The target is the macrolide export ATP-binding/permease protein MacB.

Target sequence: MIQLKEVSKIYKMGQEKVRALDHVDMCIAEGEYVSITGPSGSGKSTIMNIIGCLDTADTGSYILDGISIEEYSENDLARIRNHKIGFIFQNFNLLYKLTAEENVELPLIYQRVKAAERKRRVKEALEQVELSHRIRHKPAELSGGQQQRVAIARALVTKPSLFLADEPTGNLDSKTGEEIMKLFHELHLAGNTIVLITHDPKIADEAERKIAMRDGKAREVVSW

Starting binder: RLKELRKLAKKSSKMIEILFNHFPLAYEEVKENYDEDDDDDKEFLELAERIFDVIEENAKREQ

The two are predicted to dock like this:
């Protein structure tokens, strides 16, 4: 599913260069549930952007679902993101003027899916996250947990190859966060591949595998 | 309009950046190959314009 080989990323910060990733190797198989952890400045945000095709590596190689990412243009990467990757963010990142239904529909509009099929898929996605009764509500009318359920429905509506979650419970109380983590567990049991970025050890322990980031390098953490 | 939206998206949240990258490419592709007799092309262009407006408003709200 995911193969990174000797991936490095260097940023220019004024006149200085910062090696955000330093020859990172990483393999994630289809259907795995993996967490990536690390402190601020460790490279975990950079690795998330590389995996998500939001940025490109300076050196090394990245294969996503059999596709060599370095061979693709920015236009092709946008298509890959839309079809292959379901994003879930800490801030939910819903469009505040759109209803839950309309937010979930967005990736399908990009794919030019026809209106009748869009409506069916959006309904199915919102049922999977148990929000069928609030589809016409806007984000301001939803709790944080309900907003994250909308974001998860938006991510799953395209049936992606990979779910990429960045601190998905970071803005939620502990009880609501547990409910959201149950949804990720259900997605994993259904056979989905999940990559979870978090600094919280309790959330990281939900995954089958843990990868620790430090100083731009990645290593497998052996679970207790 | 697209140049300004692209600049605004880069200053905004990661989700707005992702959404903006998805729509401009599809929009430009349809606009360059537009068939005025194709109802799907008409529908897409109308939806894309509405969505660009919403994305722009969201990005301004974050600023």
């Amino acid at each position: 599913m995911i193969q990174l080989k000797e991936v490095s990323k260097i940023y220019k910060m004024g006149q200085e260069k910062v090696r955000a990733l330093d020859h990172v190797d990483m393999c994630i198989a289809e259907g795995e549930y993996v967490s990536i952890t690390g402190p601020s400045g460790s490279g975990k945000s950079t690795i998330m952007n590389i995996i998500g095709c939001l940025d490109t590596a300076d050196t090394g190689s990245y294969i996503l679902d059999g596709i060599s990412i370095e061979e693709y243009s920015e236009n092709d990467l946008a298509r890959i993101r839309n079809h292959k990757i379901g994003f879930i963010f800490q801030n939910f990142n819903l469009l505040y003027k759109l209803t839950a239904e309309e937010n979930v529909e967005l990736p399908l509009i990009y794919q030019r899916v026809k209106a009748a099929e869009r409506k069916r898929r959006v309904k199915e996605a919102l049922e999977q996250v148990e929000l069928s009764h609030r589809i016409r509500h806007k984000p301001a009318e939803l709790s944080g947990g309900q907003q994250q359920r909308v974001a998860i429905a938006r991510a799953l509506v395209t049936k992606p190859s990979l779910f990429l979650a960045d601190e998905p419970t970071g803005n939620l109380d502990s009880k609501t966060g547990e409910e959201i983590m149950k949804l990720f567990h259900e997605l994993h049991l259904a056979g989905n591949t999940i990559v979870l970025i978090t600094h919280d050890p309790k959330i990281a322990d939900e995954a089958e595998r843990k990868i620790a980031m430090r100083d731009g390098k990645a290593r497998e953490v052996v679970s207790w | 309009r697209l140049k300004e939206l692209r600049k605004l998206a880069k200053k905004s949240s990661k989700m707005i950046e992702i959404l903006f990258n998805h729509f401009p490419l599809a929009y430009e592709e349809v606009k360059e190959n537009y068939d005025e007799d194709d109802d799907d092309d008409k529908e897409f262009l109308e939806l894309a314009e509405r969505i660009f407006d919403v994305i722009e408003e969201n990005a301004k709200r974050e600023q």

All structures and effects on binding described here are computed, not measured.

Problem: The starting binder has no reliably modelled position on MacB, so its contacts are unknown. How does a variant with I18R and F23L in helix 2 and D40Y in helix 3 fare?

Solution: It ranks worse and is dropped. Its placement is also uncertain, so no contacts explain the result.

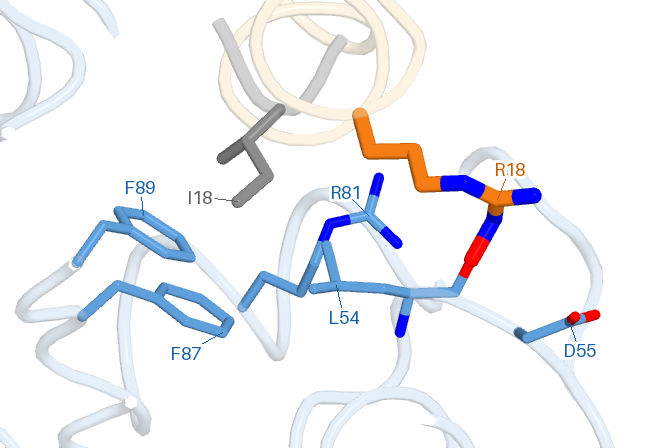
I18R near target L54, F87 and F89, with the old side chain gray, the new one orange and target residues blue. The close-ups each come from a single predicted structure, whose polar contacts are dashed; the text counts only contacts that most of the models share.

Problem: Still without known contacts, the starting binder takes V30S in helix 2, and R50F and N58M in helix 3. What happens?

Solution: Predicted affinity is lower, with no dependable structure to show why. The start remains the running best.

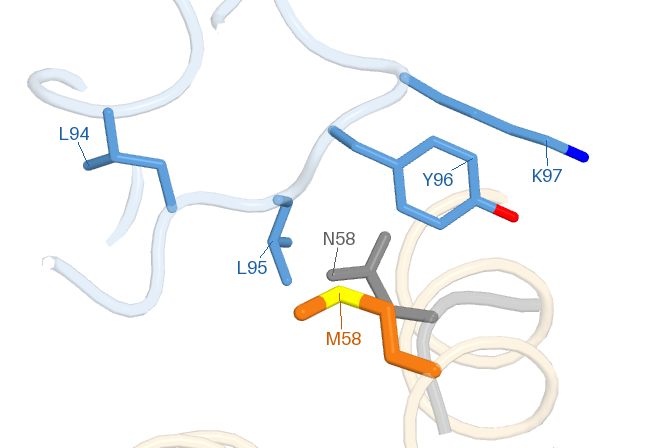
N58M beside target L94, L95, Y96 and K97.

Problem: E57D shortens an acidic side chain in helix 3 whose partners are unknown. Does it matter?

Solution: The modelled interface improves, and this variant becomes the running best. The binder now has a defined position, with D57 against target Y96 and K97, forming a salt bridge to the lysine. In this design, the shorter side chain may hold its charge in a more useful place.

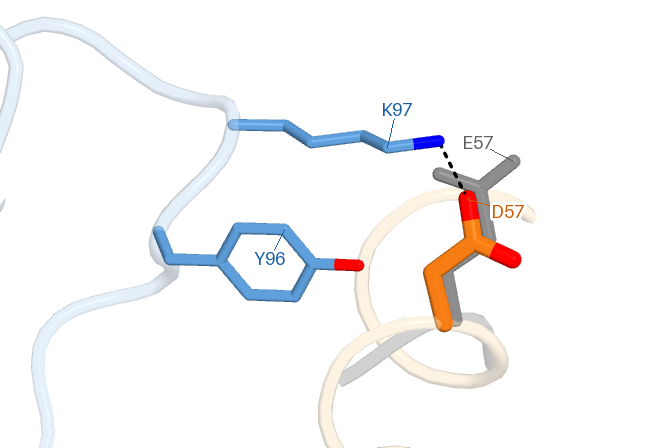
E57D beside target Y96 and K97.

Problem: Binder F23 rests against target L106, I109 and Y110, V30 touches target R112, and R50 pairs with target E102. What do F23Y, V30F and R50E do?

Solution: The variant ranks worse and is discarded, and its placement becomes uncertain. A hydroxyl in a hydrophobic patch, added bulk or an acid facing target E102 could each be responsible.

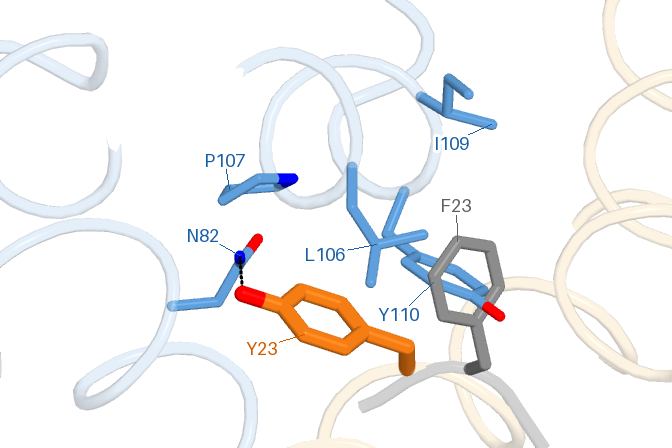
F23Y near target L106, I109 and Y110.

Problem: Binder V30, L47 and R50 contact target R112, I109 and E102, respectively. What follows from V30A, L47E and R50K?

Solution: Predicted affinity is about the same, so the running best stands. E47 forms a salt bridge with target R118 while binder E43 loses its own. A30 only grazes target R112, and K50 has no steady partner. Gains and losses may cancel.

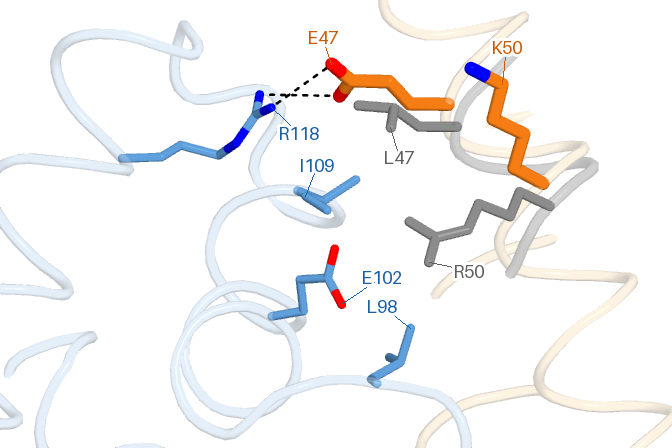
L47E and R50K with target E102, I109 and R118.

Problem: Binder S12, in a loop, has no steady partner, V54 touches target L95 and L98, and D57 pairs with target K97. How do S12A, V54I and D57E fare?

Solution: Together they are expected to hurt, and none is kept. The binder can no longer be placed reliably. Undoing the earlier swap at 57 is a plausible cause, though it is not isolated here.

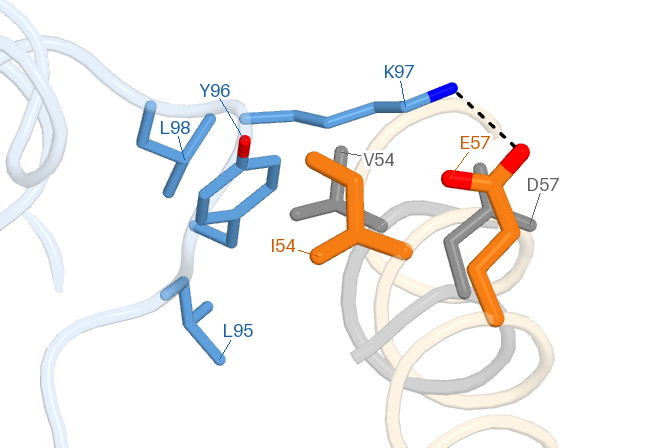
V54I and D57E beside target L95, Y96, K97 and L98.

Problem: In helix 2, binder N21 brushes target E74, A78 and R81, while P24 has no steady contact. In helix 3, D41 pairs with target R112. What is the effect of N21T, P24Y and D41Q?

Solution: This variant ranks far better and becomes the running best. The new side chains hardly touch MacB, but binder H22 gains a hydrogen bond to target R81, and binder R6 and L25 engage target E74. Binder V30, D40 and E43 lose contacts. Removing proline may let helix 2 form and settle better, though the three swaps come together.

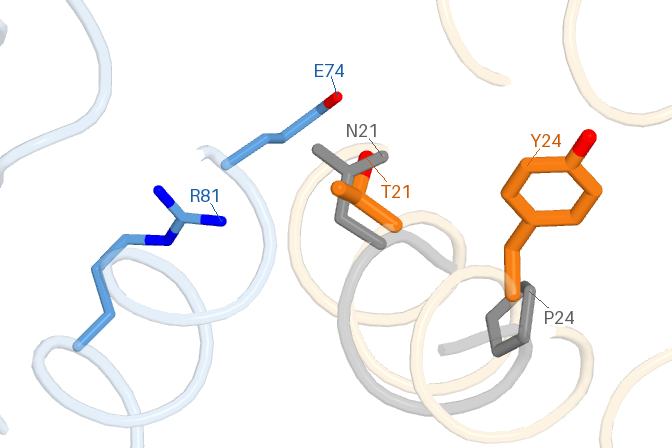
N21T and P24Y with target E74 and R81.

Problem: Binder F23 lies against target L106, I109 and Y110, and F44 against target I109 and R112. Binder N58 hydrogen-bonds to the backbone of target L94 and Y96. What about F23M, F44Y and N58W?

Solution: The modelled interface deteriorates sharply, and the variant is dropped. Y44 adds a hydrogen bond to the backbone of target I109, but M23 loses target L106, and W58 lies against target N93 and L95 without either backbone bond. The losses at 23 and 58 probably outweigh the gain.

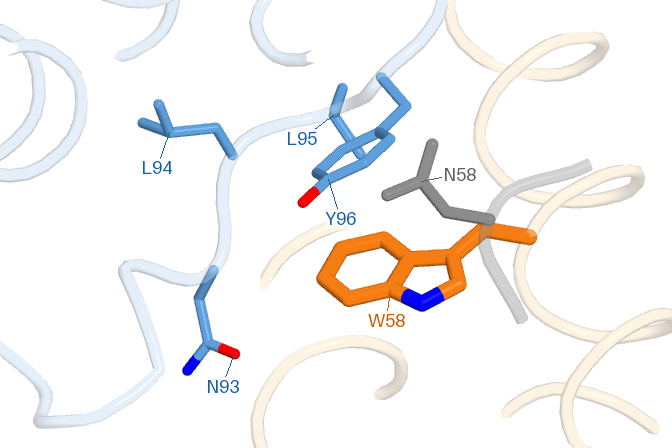
N58W beside target N93, L94, L95 and Y96.

Problem: Binder L19, in helix 2, touches target L95 and L106. What does L19F do?

Solution: The ranking barely moves, and leucine stays. F19 keeps target L106 and trades L95 for Y110 and R154, while binder R6 loses its salt bridge. The site seems to accept either hydrophobic side chain.

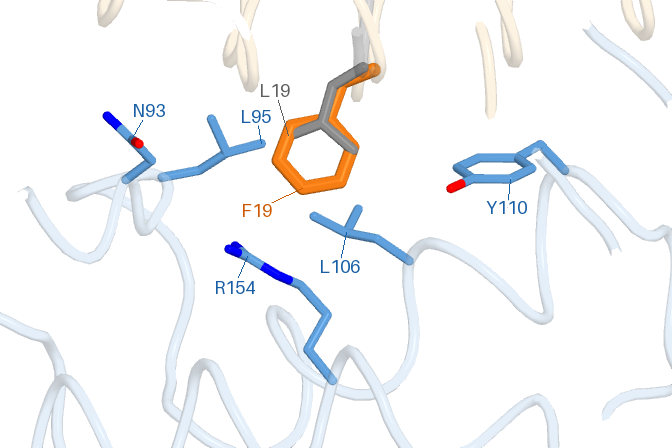
L19F among target L95, L106, Y110 and R154.

Problem: Binder Y24 has no steady partner, L25 touches target E74 and N75, and R61 lies against target Y96. How do Y24E, L25Y and R61E compare?

Solution: Predicted affinity is essentially unchanged, and none is kept. E24 makes no lasting contact, Y25 touches target N75, and E61 still meets target Y96. Neither a ring at 24 nor a positive charge at 61 appears essential.

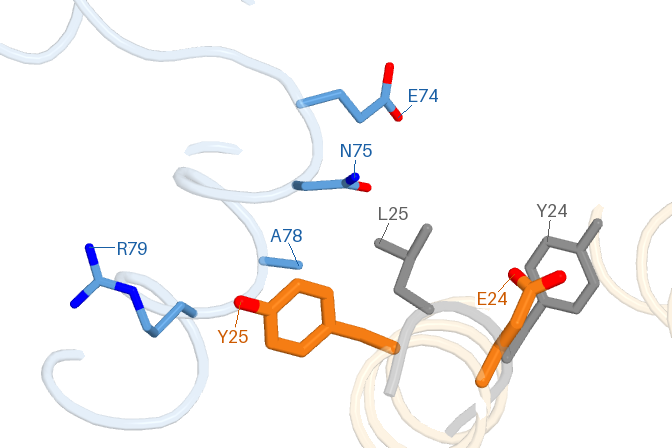
L25Y and Y24E with target E74, N75, A78 and R79.

Problem: Binder R6 pairs with target E74, V54 touches target L95 and L98, and D57 meets target Y96 and K97. What do R6K, V54I and D57E do to the current running best?

Solution: The variant ranks about level and is set aside. K6 loses the salt bridge, while I54 and E57 keep their predecessors' partners. Those two swaps were part of a worse variant earlier, so either the interface is now more tolerant or S12A contributed to that decline.

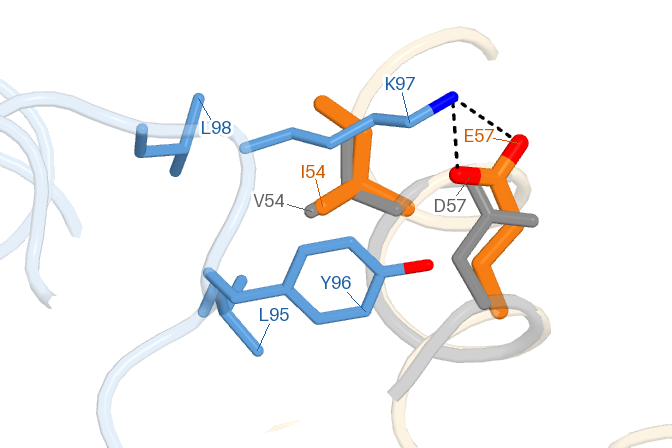
V54I and D57E near target L95, Y96, K97 and L98.

Problem: Binder I18 sits against target L54, F87 and F89, L25 against target E74 and N75, and R61 against target Y96. What comes of I18F, L25Q and R61Y?

Solution: They are expected to make little difference, and the running best stands. F18 touches target R81 and F87, Q25 hydrogen-bonds to the backbone of target N75, and Y61 retains target Y96. The new contacts may offset the losses, which include binder H22's hold on target R81.

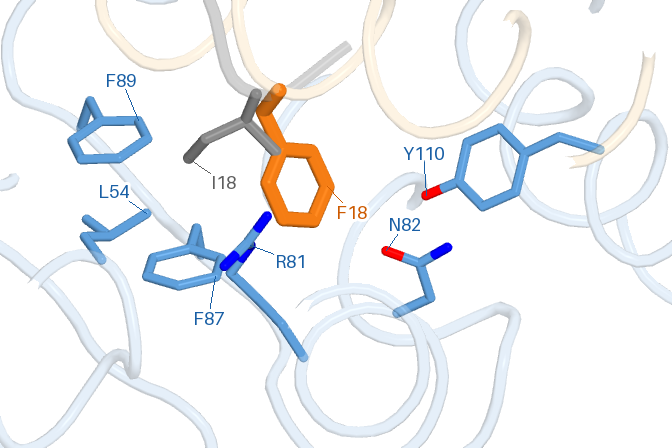
I18F among target L54, R81, F87 and F89.

Problem: What does L25Y do alone, replacing the leucine that touches target E74 and N75?

Solution: Predicted affinity holds steady, and L25 stays. Y25 keeps both partners and adds a hydrogen bond to target E74, which may be worth little because water competes for such polar groups.

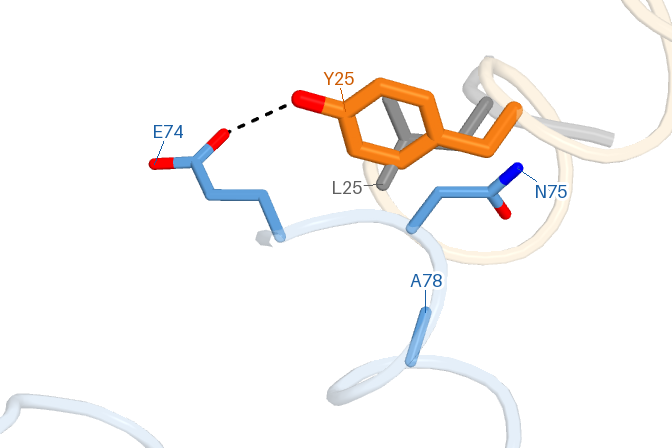
L25Y beside target E74, N75 and A78.

Problem: Binder T21 grazes target E74 and R81, Q41 grazes target R112, and V54 touches target L95 and L98. What happens when the reversions T21N and Q41D join V54I?

Solution: The variant ranks about the same and is not adopted. N21 brushes target R81, D41 regains its salt bridge to target R112, and I54 keeps both leucines. Since two of the three earlier swaps can be undone here, replacing P24 is the likeliest source of that large gain.

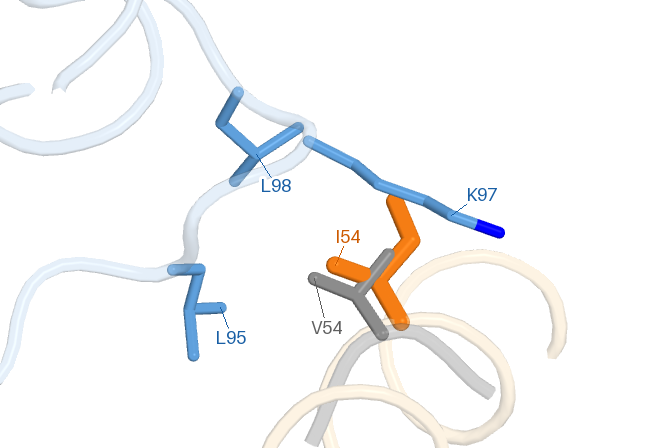
V54I beside target L95, K97 and L98.

Problem: Binder F23, F44 and L47 all touch target I109. F23 also reaches target L106 and Y110, and F44 target R112. How do F23I, F44E and L47F fare?

Solution: Predicted affinity is lower, so the running best stays. I23 and F47 touch only target I109, E44 forms a salt bridge with target R112, and binder H22 loses its bond to target R81. Thinner coverage of the hydrophobic patch is a likely cause, though no single swap can be blamed.

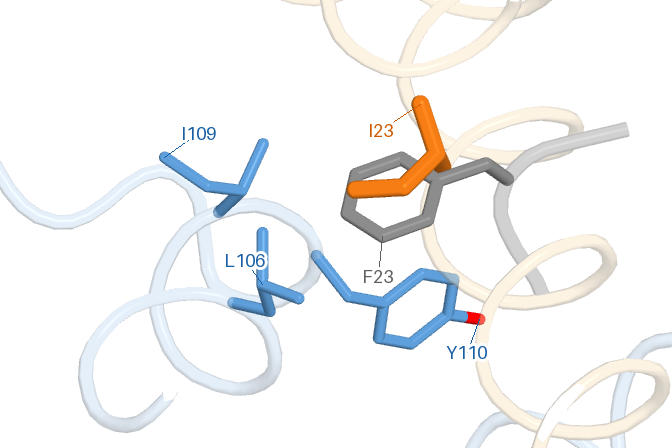
F23I beside target L106, I109 and Y110.

Problem: Binder Y34, in a loop, and E43, in helix 3, have no steady partners, while L47 touches target I109. What is the result of Y34F, E43Q and L47E?

Solution: The modelled interface improves, and all three swaps are kept. E47 forms a salt bridge with target R118, while F34 and Q43 remain unpartnered. Binder H22 gains hydrogen bonds to target Y110 and the backbone of target A78. L47E was also in an earlier variant that ranked level, so context seems to matter: neutralizing nearby E43 or retaining R50 may let the bridge pay off.

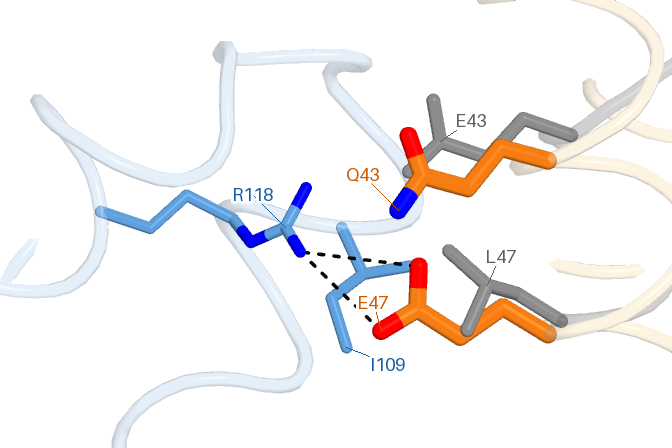
L47E and E43Q with target I109 and R118.

This last variant is the overall best and ranks far better than the start. It carries N21T, P24Y, Y34F, D41Q, E43Q, L47E and E57D.

Final binder: RLKELRKLAKKSSKMIEILFTHFYLAYEEVKENFDEDDDDQKQFLEEAERIFDVIEDNAKREQ

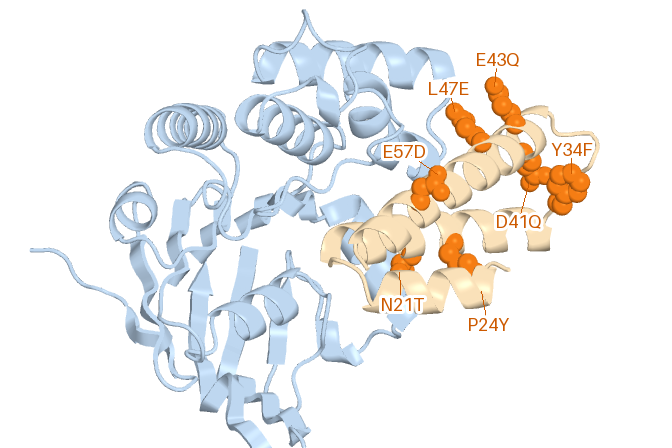
The final complex, with the target pale blue, the binder pale orange and side chains that differ from the start as orange spheres.

The predictions favor a binder that covers MacB's hydrophobic patches with nonpolar side chains. Binder M15 and I18 meet target F89, binder L19, F23, F44 and I51 cover the patch around target L106 and I109, and binder V54 and I55 meet target L95. Phenylalanine appears tolerated at 18 and 19, and positions 25 and 61 accept varied chemistry.

Around these patches, the predictions favor matched polar groups. Binder H22 hydrogen-bonds to target A78, R81 and Y110, binder S13 and K14 to target N93 and N49, and the small amide of binder N58 to the target backbone. Acids at binder 40, 47 and 57 face target K114, R118 and K97, while binder R50 faces target E102.

The predictions argue against proline at 24 and against replacing F23, F44 or N58, although these lessons come from combined swaps. An extra hydrogen bond or salt bridge does not by itself ensure higher predicted affinity.